The target is ribosome-binding factor A from Mycoplasmatota.

Target sequence: MSSYKKERLENQITYILNSTILTEIENPIVKLGQVTYVKLSPDFGVAKVFLDCLDRKQITKVVNAFKKTISVFKTALSKQLTIRKVPHLHFVVDMAIDNALAIDAILNEIKNENNS

Starting nanobody, numbered sequentially along the chain: QVQLQESGGGLVMTGGSLRLSCAVSGRTDSLNFVAWFRQAPGKEREFVSGMNLFDGTTYSADSVKDRFTISRDKTKNTVYLQMNSLKPEDTAVYYCAASKRFLRFFRYQPERYAYWGQGTQVTVSS

Predicted structure:
């Protein structure tokens, strides 16, 4: 399967999951979260679902709430995807912003030293 | 491997209009979100307007939502910012930025965008 088809499916899954949070989920902890992107395994059997939330102190609670709510997400995917088999969902923390913030803090510290 | 290049900036009178263009090239099939930011002298970059590339949903800062419109031409891989009713406080360098991530909650945070253009100057005179 071409890389375009895989990436389009990843984007479609991301959209469906985020819509499901808004329209079908009542759990307030789940509503604190957002799916930032999805990565499919090469065989399309597993979807790694990357999660973030505004208050990162709560990210563990959010991930756990998504795990407890997985059946609603799987049902939404089965109804809206055109593929025959819904991938298994694996919820993980999106660490990209944490890495970027750590780099910015180091750079600001260097600037402050030069200005003193 | 994504490159962004802005164009369309310039000098315009108060009340005038400009259209900015952002040409997006390289591995564009993985991008999820594109946005315009602006930075006035002595200020931080601020979000202006953005678009989810999958479904076309758009977002605009409250200060510009009635005056600026983000749009896209898929065939040219180009994103536009139509700026109407320009005011002196709109004077800034305008940047195009892109991310592989869906950014609804986080669209305002420049650190969420991995790809940036060089910027184009917009100057609004009274």
């Amino acid at each position: 399967m071409s890389s375009y088809k895989k990436e389009r499916l990843e984007n479609q899954i991301t959209y469906i999951l985020n819509s499901t949070i808004l329209t079908e989920i009542e759990n307030p902890i789940v509503k604190l979260g957002q799916v930032t992107y999805v990565k499919l395994s090469p065989d399309f059997g597993v979807a790694k679902v990357f999660l973030d939330c505004l208050d990162r102190k709560q990210i563990t609670k959010v991930v756990n709430a998504f795990k407890k709510t997985i059946s609603v997400f799987k049902t939404a995917l089965s109804k809206q995807l055109t593929i025959r088999k819904v991938p298994h969902l694996h919820f993980v923390v999106d660490m990209a912003i944490d890495n970027a913030l750590a780099i910015d803090a180091i750079l600001n510290e260097i600037k402050n030293e030069n200005n003193s | 491997q994504v490159q962004l290049q802005e164009s369309g900036g310039g000098l315009v009178m108060t009340g005038g209009s400009l259209r900015l263009s952002c040409a997006v090239s390289g591995r564009t099939d993985s991008l999820n979100f594109v946005a315009w930011f602006r930075q006035a002298p002595g200020k931080e970059r601020e979000f202006v307007s953005g678009m989810n590339l999958f479904d076309g949903t758009t977002y605009s800062a409250d200060s510009v939502k009635d005056r600026f419109t983000i749009s896209r031409d898929k065939t040219k891989n180009t994103v536009y910012l139509q700026m109407n009713s320009l005011k002196p406080e709109d004077t800034a360098v305008y940047y195009c930025a892109a991310s592989k991530r869906f950014l609804r909650f986080f669209r305002y945070q420049p650190e969420r965008y991995a790809y940036w253009g060089q910027g184009t100057q917009v100057t609004v005179s009274s």

Nothing here rests on binding measurements; every structure and outcome is a prediction.

The first step, F102I/R112K, was a predicted regression from the starting design. In the binder's CDR3 loop, Phe102 had rested against target Asn18, Gln34 and Thr36, hydrogen-bonding to the last two through its backbone. Binder Arg112 had formed a salt bridge with target Asp52 and lain against Ile97. The variant could not be placed reliably on the target, and neither replacement could be blamed individually.

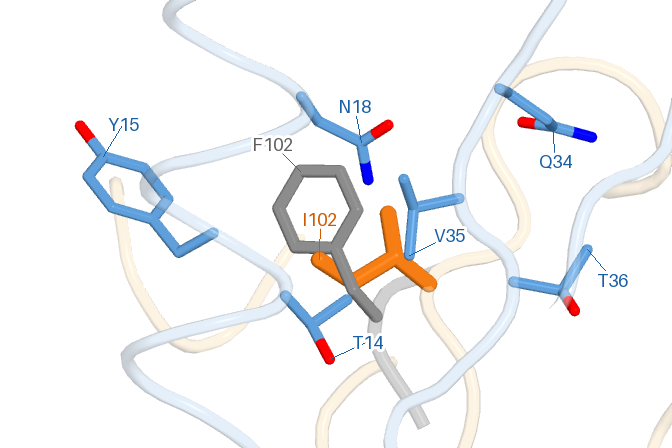
F102I near target Asn18, Gln34 and Thr36, with the old side chain gray, the new one orange and target residues blue. These views use one predicted model apiece and draw its polar contacts as dashes; the text counts only contacts that most of the models share.

Swapping in Q109W left an equally good predicted binder. Gln109, in CDR3, had made no consistent contact, whereas tryptophan reached the target's hydrophobic Ile97, Ala100 and Leu101. Other contacts shifted, with gains and losses that may have offset the added packing. The starting design was kept.

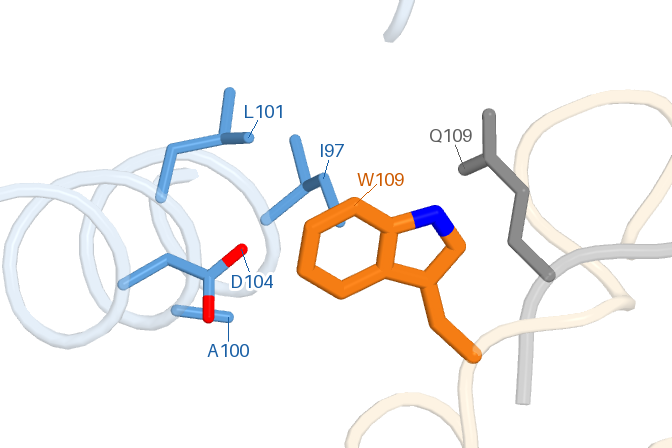
Q109W with target Ile97, Ala100 and Leu101.

With F105L in place, the target was predicted to be engaged better than by the starting design. Phe105, in CDR3, had lain against target Gln34 and Leu54. Leucine settled against Gly33 and Gln34 instead and preserved the backbone hydrogen bond to Gln34, while binder Phe102 lost its packing against Thr36. The smaller hydrophobic side chain may have fitted the start of this target strand more comfortably. F105L was carried forward.

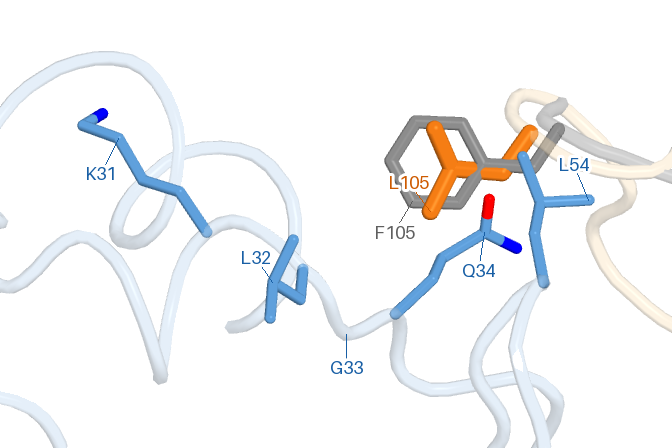
F105L with target Gly33, Gln34 and Leu54.

R27Y/D29G, in CDR1, brought no predicted change from the best design so far. Arg27 had only grazed Glu7 on the target's first helix; tyrosine hydrogen-bonded to it and leaned on Tyr4. Glycine removed the negative charge that binder Asp29 had held near Glu7, but made little contact itself. Binder Arg101 also gained packing against target Asp94. The contacts did not explain why this brought no benefit, and the pair was dropped.

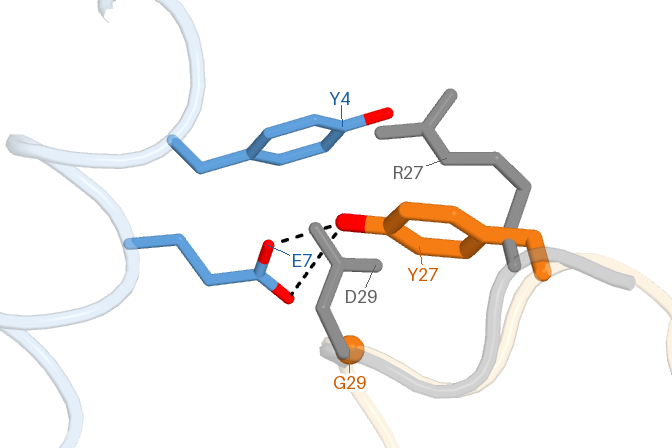
R27Y/D29G with target Tyr4 and Glu7.

Exchanging arginine for lysine through R101K gave a binder of about the same predicted strength. Both side chains lay from CDR3 across target Thr36 and Tyr37 and formed a salt bridge with Asp94, suggesting that either long, positive residue could serve. Binder Asp55 gained a hydrogen bond to target Tyr15, without evident benefit. Arginine stayed.

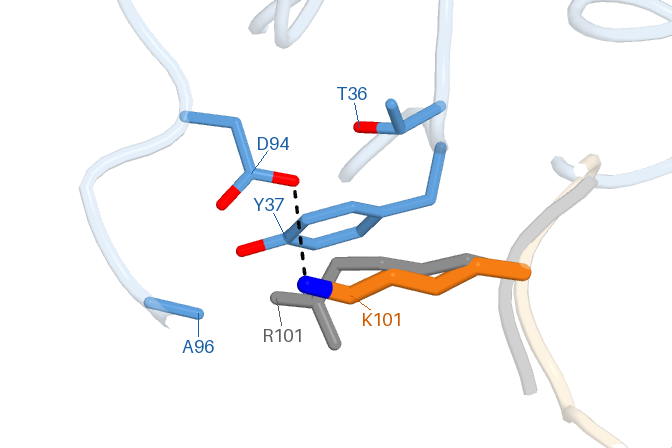
R101K with target Thr36, Tyr37 and Asp94.

With R104K, modelled binding was worse than for the best design so far. Arg104, in CDR3, had packed against target Leu22 and made a backbone hydrogen bond to Gln34, but lysine only brushed these residues. Charge was conserved, so the loss probably reflected shape: arginine's longer side chain and flat tip can cover a hydrophobic neighbor better.

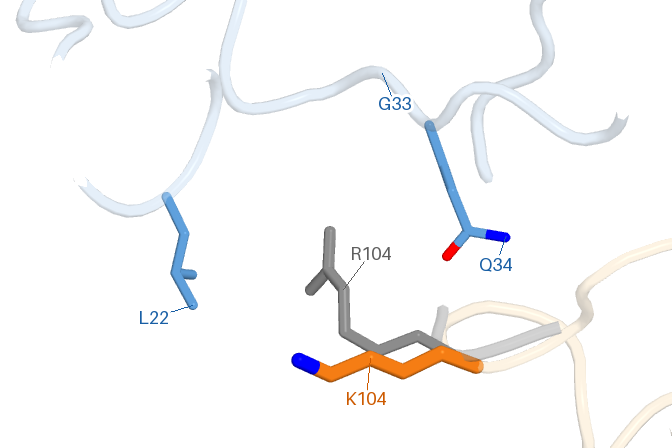
R104K with target Leu22, Gly33 and Gln34.

R112D was a large predicted regression. Binder Arg112 had paired with target Asp52 and touched Ile97, and the variant had no dependable bound arrangement. A short, negative side chain would be expected to forfeit the salt bridge, repel Asp52 and struggle to reach Ile97.

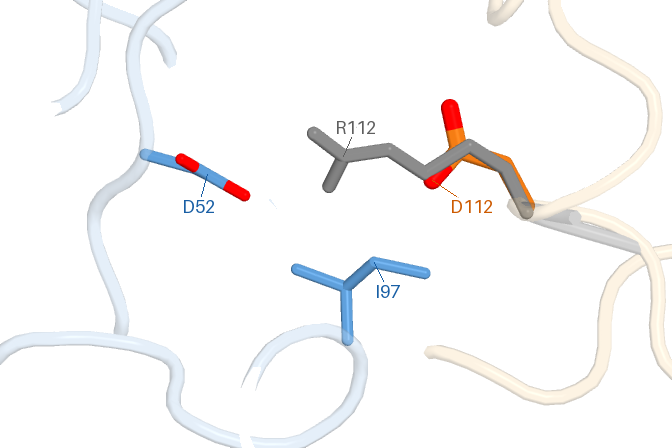
R112D with target Asp52 and Ile97, the variant laid onto the earlier design's pose.

Introducing R104G left a weaker predicted binder. Glycine lost arginine's contact with target Leu22 and its backbone hydrogen bond to Gln34, which it now barely reached. Glycine and lysine had thus both lost a backbone bond that either could chemically make, suggesting that the arginine side chain helped hold the loop in position.

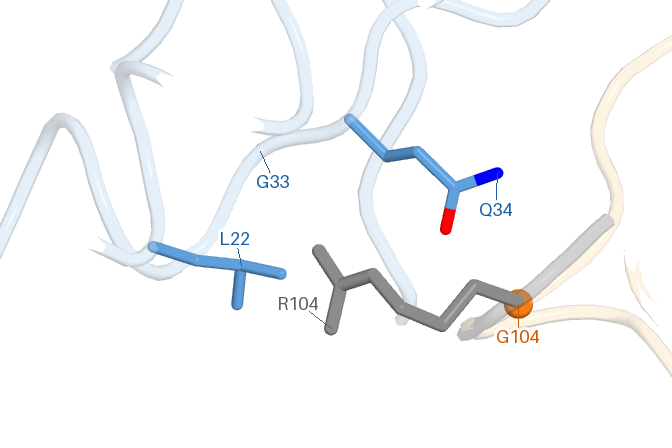
R104G with target Leu22, Gly33 and Gln34.

With R101D in place, the target was engaged less well in the prediction. Aspartate still touched target Thr36 but lost Tyr37, and arginine's salt bridge with Asp94 gave way to two negative charges close together. Set beside the tolerated lysine, this pointed to a need for positive charge and reach.

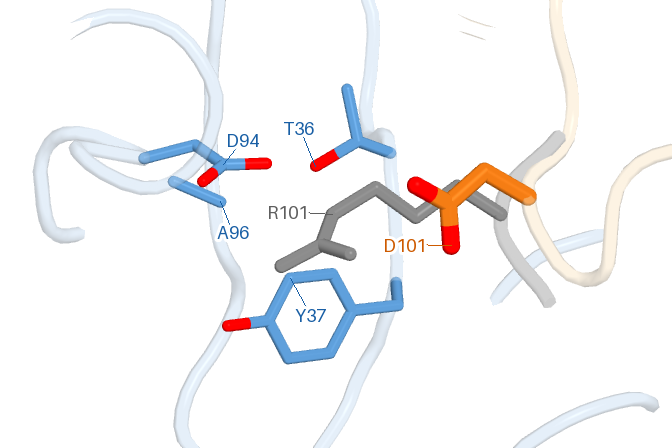
R101D with target Thr36, Tyr37 and Asp94.

The next step, R101V/R112K, was predicted to fall far below the best design so far. It altered the binder arginines paired with target Asp94 and Asp52, and no reliable complex emerged. Valine could not form a salt bridge, while lysine could in principle. R112K had now appeared in two unfavorable pairs, which made it suspect without isolating its effect.

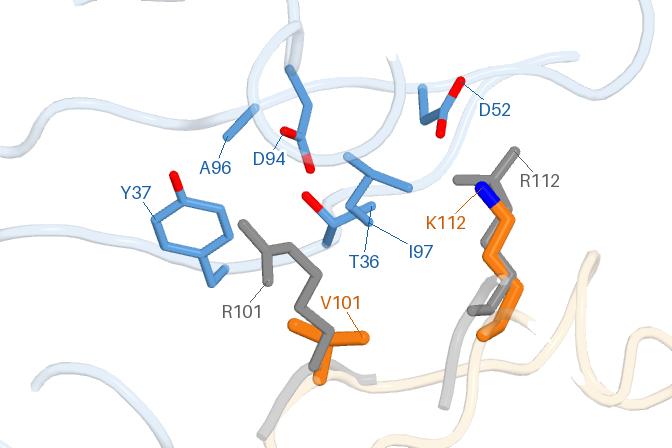
R101V/R112K with target Tyr37, Asp52, Asp94 and Ile97.

Swapping in F106W weakened predicted binding. Phe106, in CDR3, had nestled against target Gln34, Asp52, Cys53 and Leu54. Tryptophan retained the last three but lost Gln34, perhaps because its larger ring system could not sit in the same position.

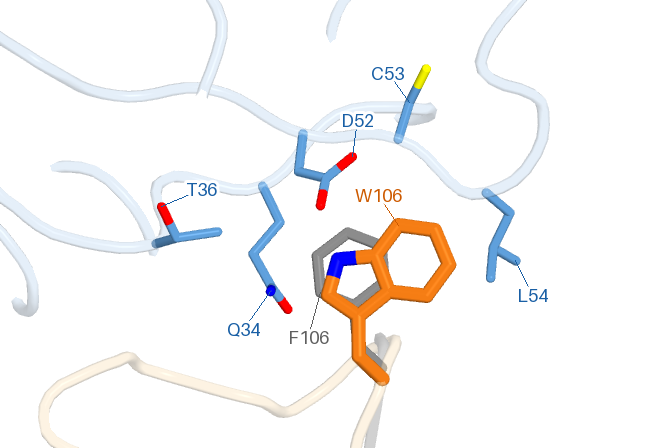
F106W with target Gln34, Asp52, Cys53 and Leu54.

With F106Y, the target was predicted to be engaged far worse than by the best design so far. Tyrosine adds only a hydroxyl to the ring that had packed between target Gln34 and Leu54, yet the variant could not be positioned with confidence. Both alternatives at this position were larger and more polar than phenylalanine, so the site probably had little room for extra atoms or poorly accommodated a polar group.

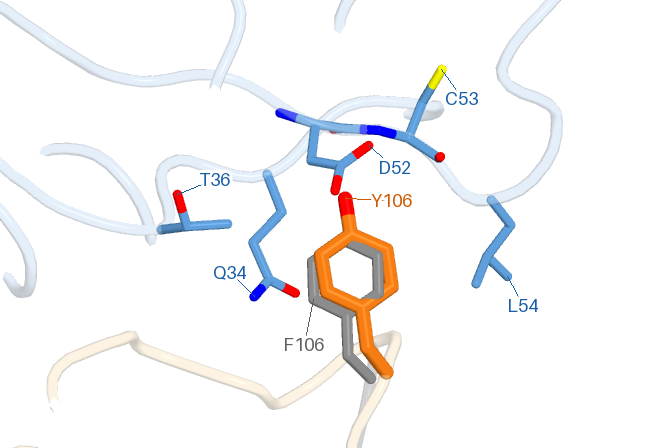
F106Y with target Gln34, Asp52, Cys53 and Leu54.

N32H, in CDR1, made essentially no predicted difference. Asparagine and histidine each hydrogen-bonded to target Asn11 on the first helix, consistent with one polar side chain standing in for another. Asparagine was retained.

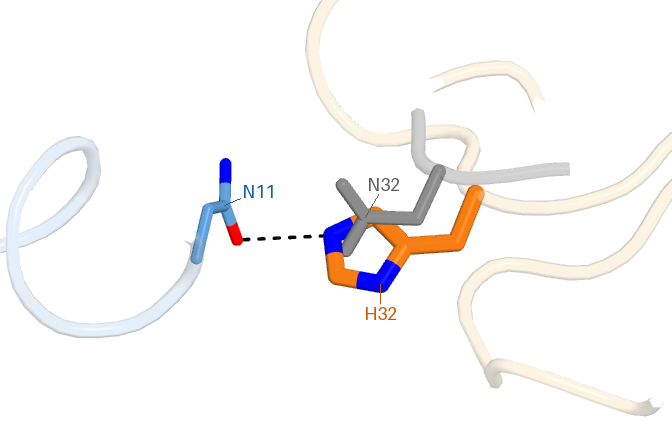
N32H with target Asn11.

Putting in F102N produced a stronger predicted binder. In the best design so far, Phe102 had touched target Thr14 and made backbone hydrogen bonds to Gln34 and Thr36. Asparagine gave up Thr14, kept those bonds and added a side-chain hydrogen bond to Gln34, although binder Asn32 lost its bond to target Asn11. A small amide apparently suited the polar edge of this strand better than an aromatic ring. F102N was carried forward alongside F105L.

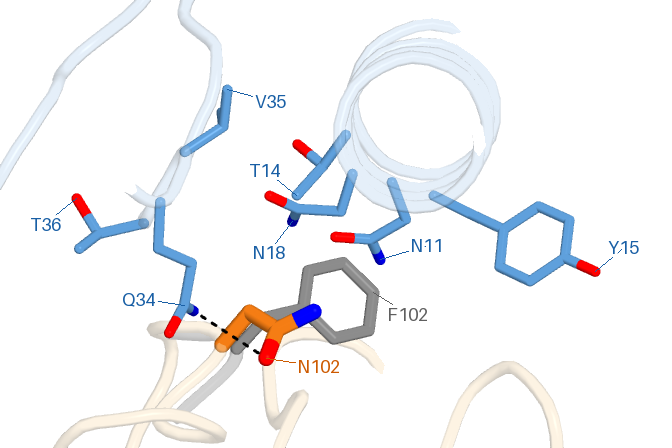
F102N with target Thr14, Gln34 and Thr36.

With S30N/R101I in place, modelled binding was far worse. Ser30, in CDR1, had scarcely reached target Glu7, whereas binder Arg101 had packed along Thr36, Tyr37 and Asp94 and made the salt bridge. The variant had no trustworthy placement. Losing the positive charge was the likelier cause, given the other results at position 101, but the asparagine's share could not be separated.

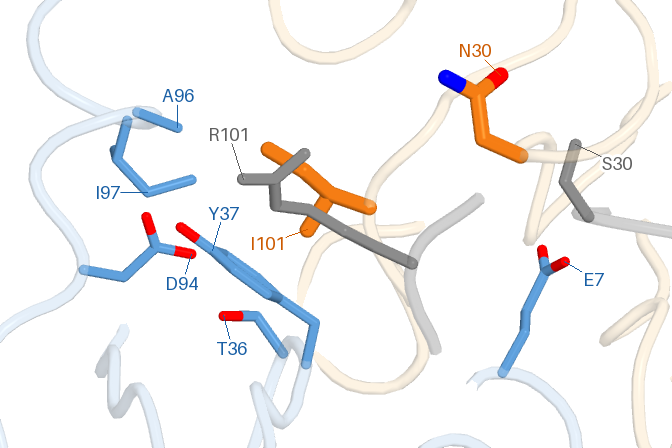
S30N/R101I with target Glu7, Thr36, Tyr37 and Asp94.

L103Y was a large predicted step down from the best design so far. Both leucine and tyrosine at this CDR3 position only skimmed target Gln34, so the contacts did not explain the result. Leucine may have helped shape the loop that presented its neighbors to the target.

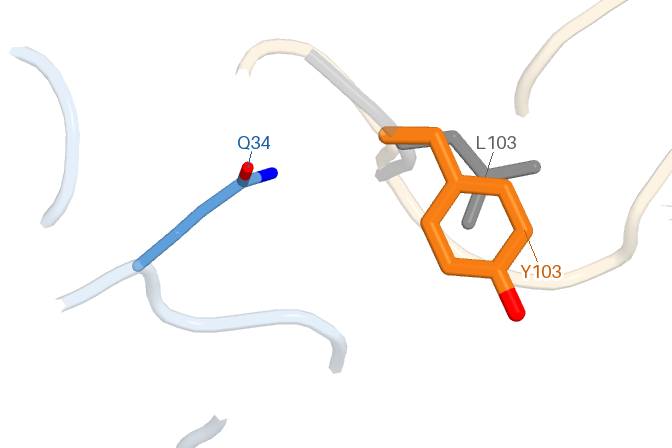
L103Y with target Gln34.

Swapping in D29R/D55S left a stronger predicted binder. In CDR1, arginine kept aspartate's contact with target Tyr4 and removed the like-charge pairing with Glu7, though it formed no salt bridge. In CDR2, serine lay against target Tyr15 as aspartate had. Shedding negative charge beside this helix may have helped, but neither replacement was tested alone, and removing Asp29 had brought no gain in R27Y/D29G. Both were kept.

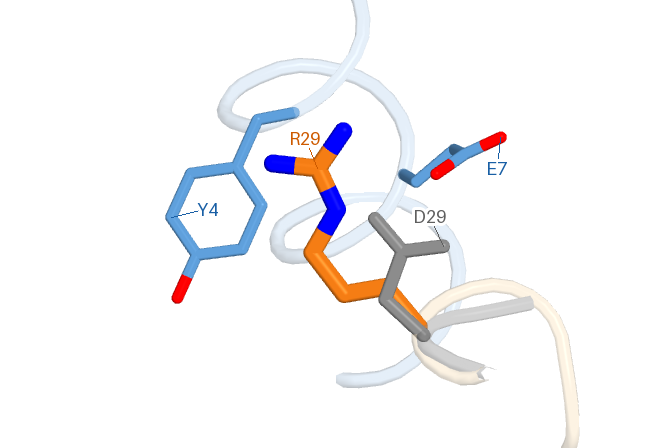
D29R with target Tyr4 and Glu7.

The best design overall carried D29R/D55S/F102N/F105L. It was predicted to bind far better than the starting nanobody, with moderate confidence in the modelled interface.

Final sequence: QVQLQESGGGLVMTGGSLRLSCAVSGRTRSLNFVAWFRQAPGKEREFVSGMNLFSGTTYSADSVKDRFTISRDKTKNTVYLQMNSLKPEDTAVYYCAASKRNLRLFRYQPERYAYWGQGTQVTVSS

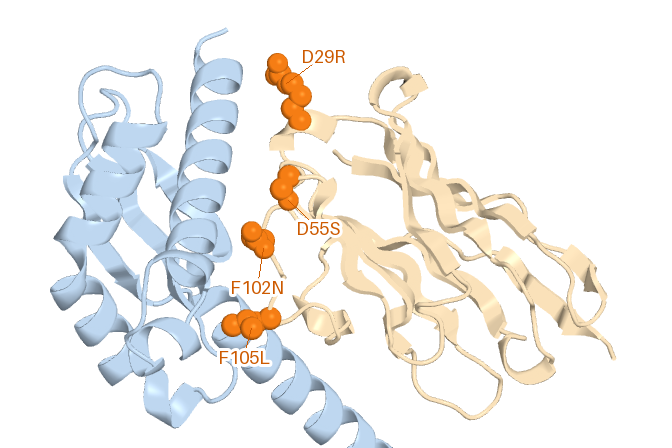
The whole final complex, with the target pale blue, the binder pale orange and side chains that differ from the start as orange spheres.

Taken together, the predictions favored a binder whose CDR3 ran along the target strand from Gln34 to Tyr37, held by backbone hydrogen bonds from binder positions 102, 104 and 105. Position 102 did best with a small amide that could also bond to Gln34. Position 104 preferred arginine against target Leu22, and position 105 preferred leucine to phenylalanine beside Gly33. Position 106 favored phenylalanine against target Gln34 and Asp52 to Leu54.

The predictions also favored long, positive side chains opposite the target's aspartates: arginine or lysine at binder position 101 for Asp94, and arginine at 112 for Asp52, where it lay against Ile97 together with binder Glu111. On the target's first helix, binder Phe54 covered Asn11, Gln12 and Tyr15, though it was never varied, and Arg29 with Ser55 was favored as a pair over the original aspartates.

The choices to avoid, on these predictions, were negative charge at binder positions 101 and 112, lysine or glycine at 104, larger aromatics at 106 and tyrosine at 103. Uncharged branched residues at 101 and lysine at 112 were also doubtful, though tested only in combinations. Extra contacts from positions 27 and 109 brought no net predicted gain in the variants tried.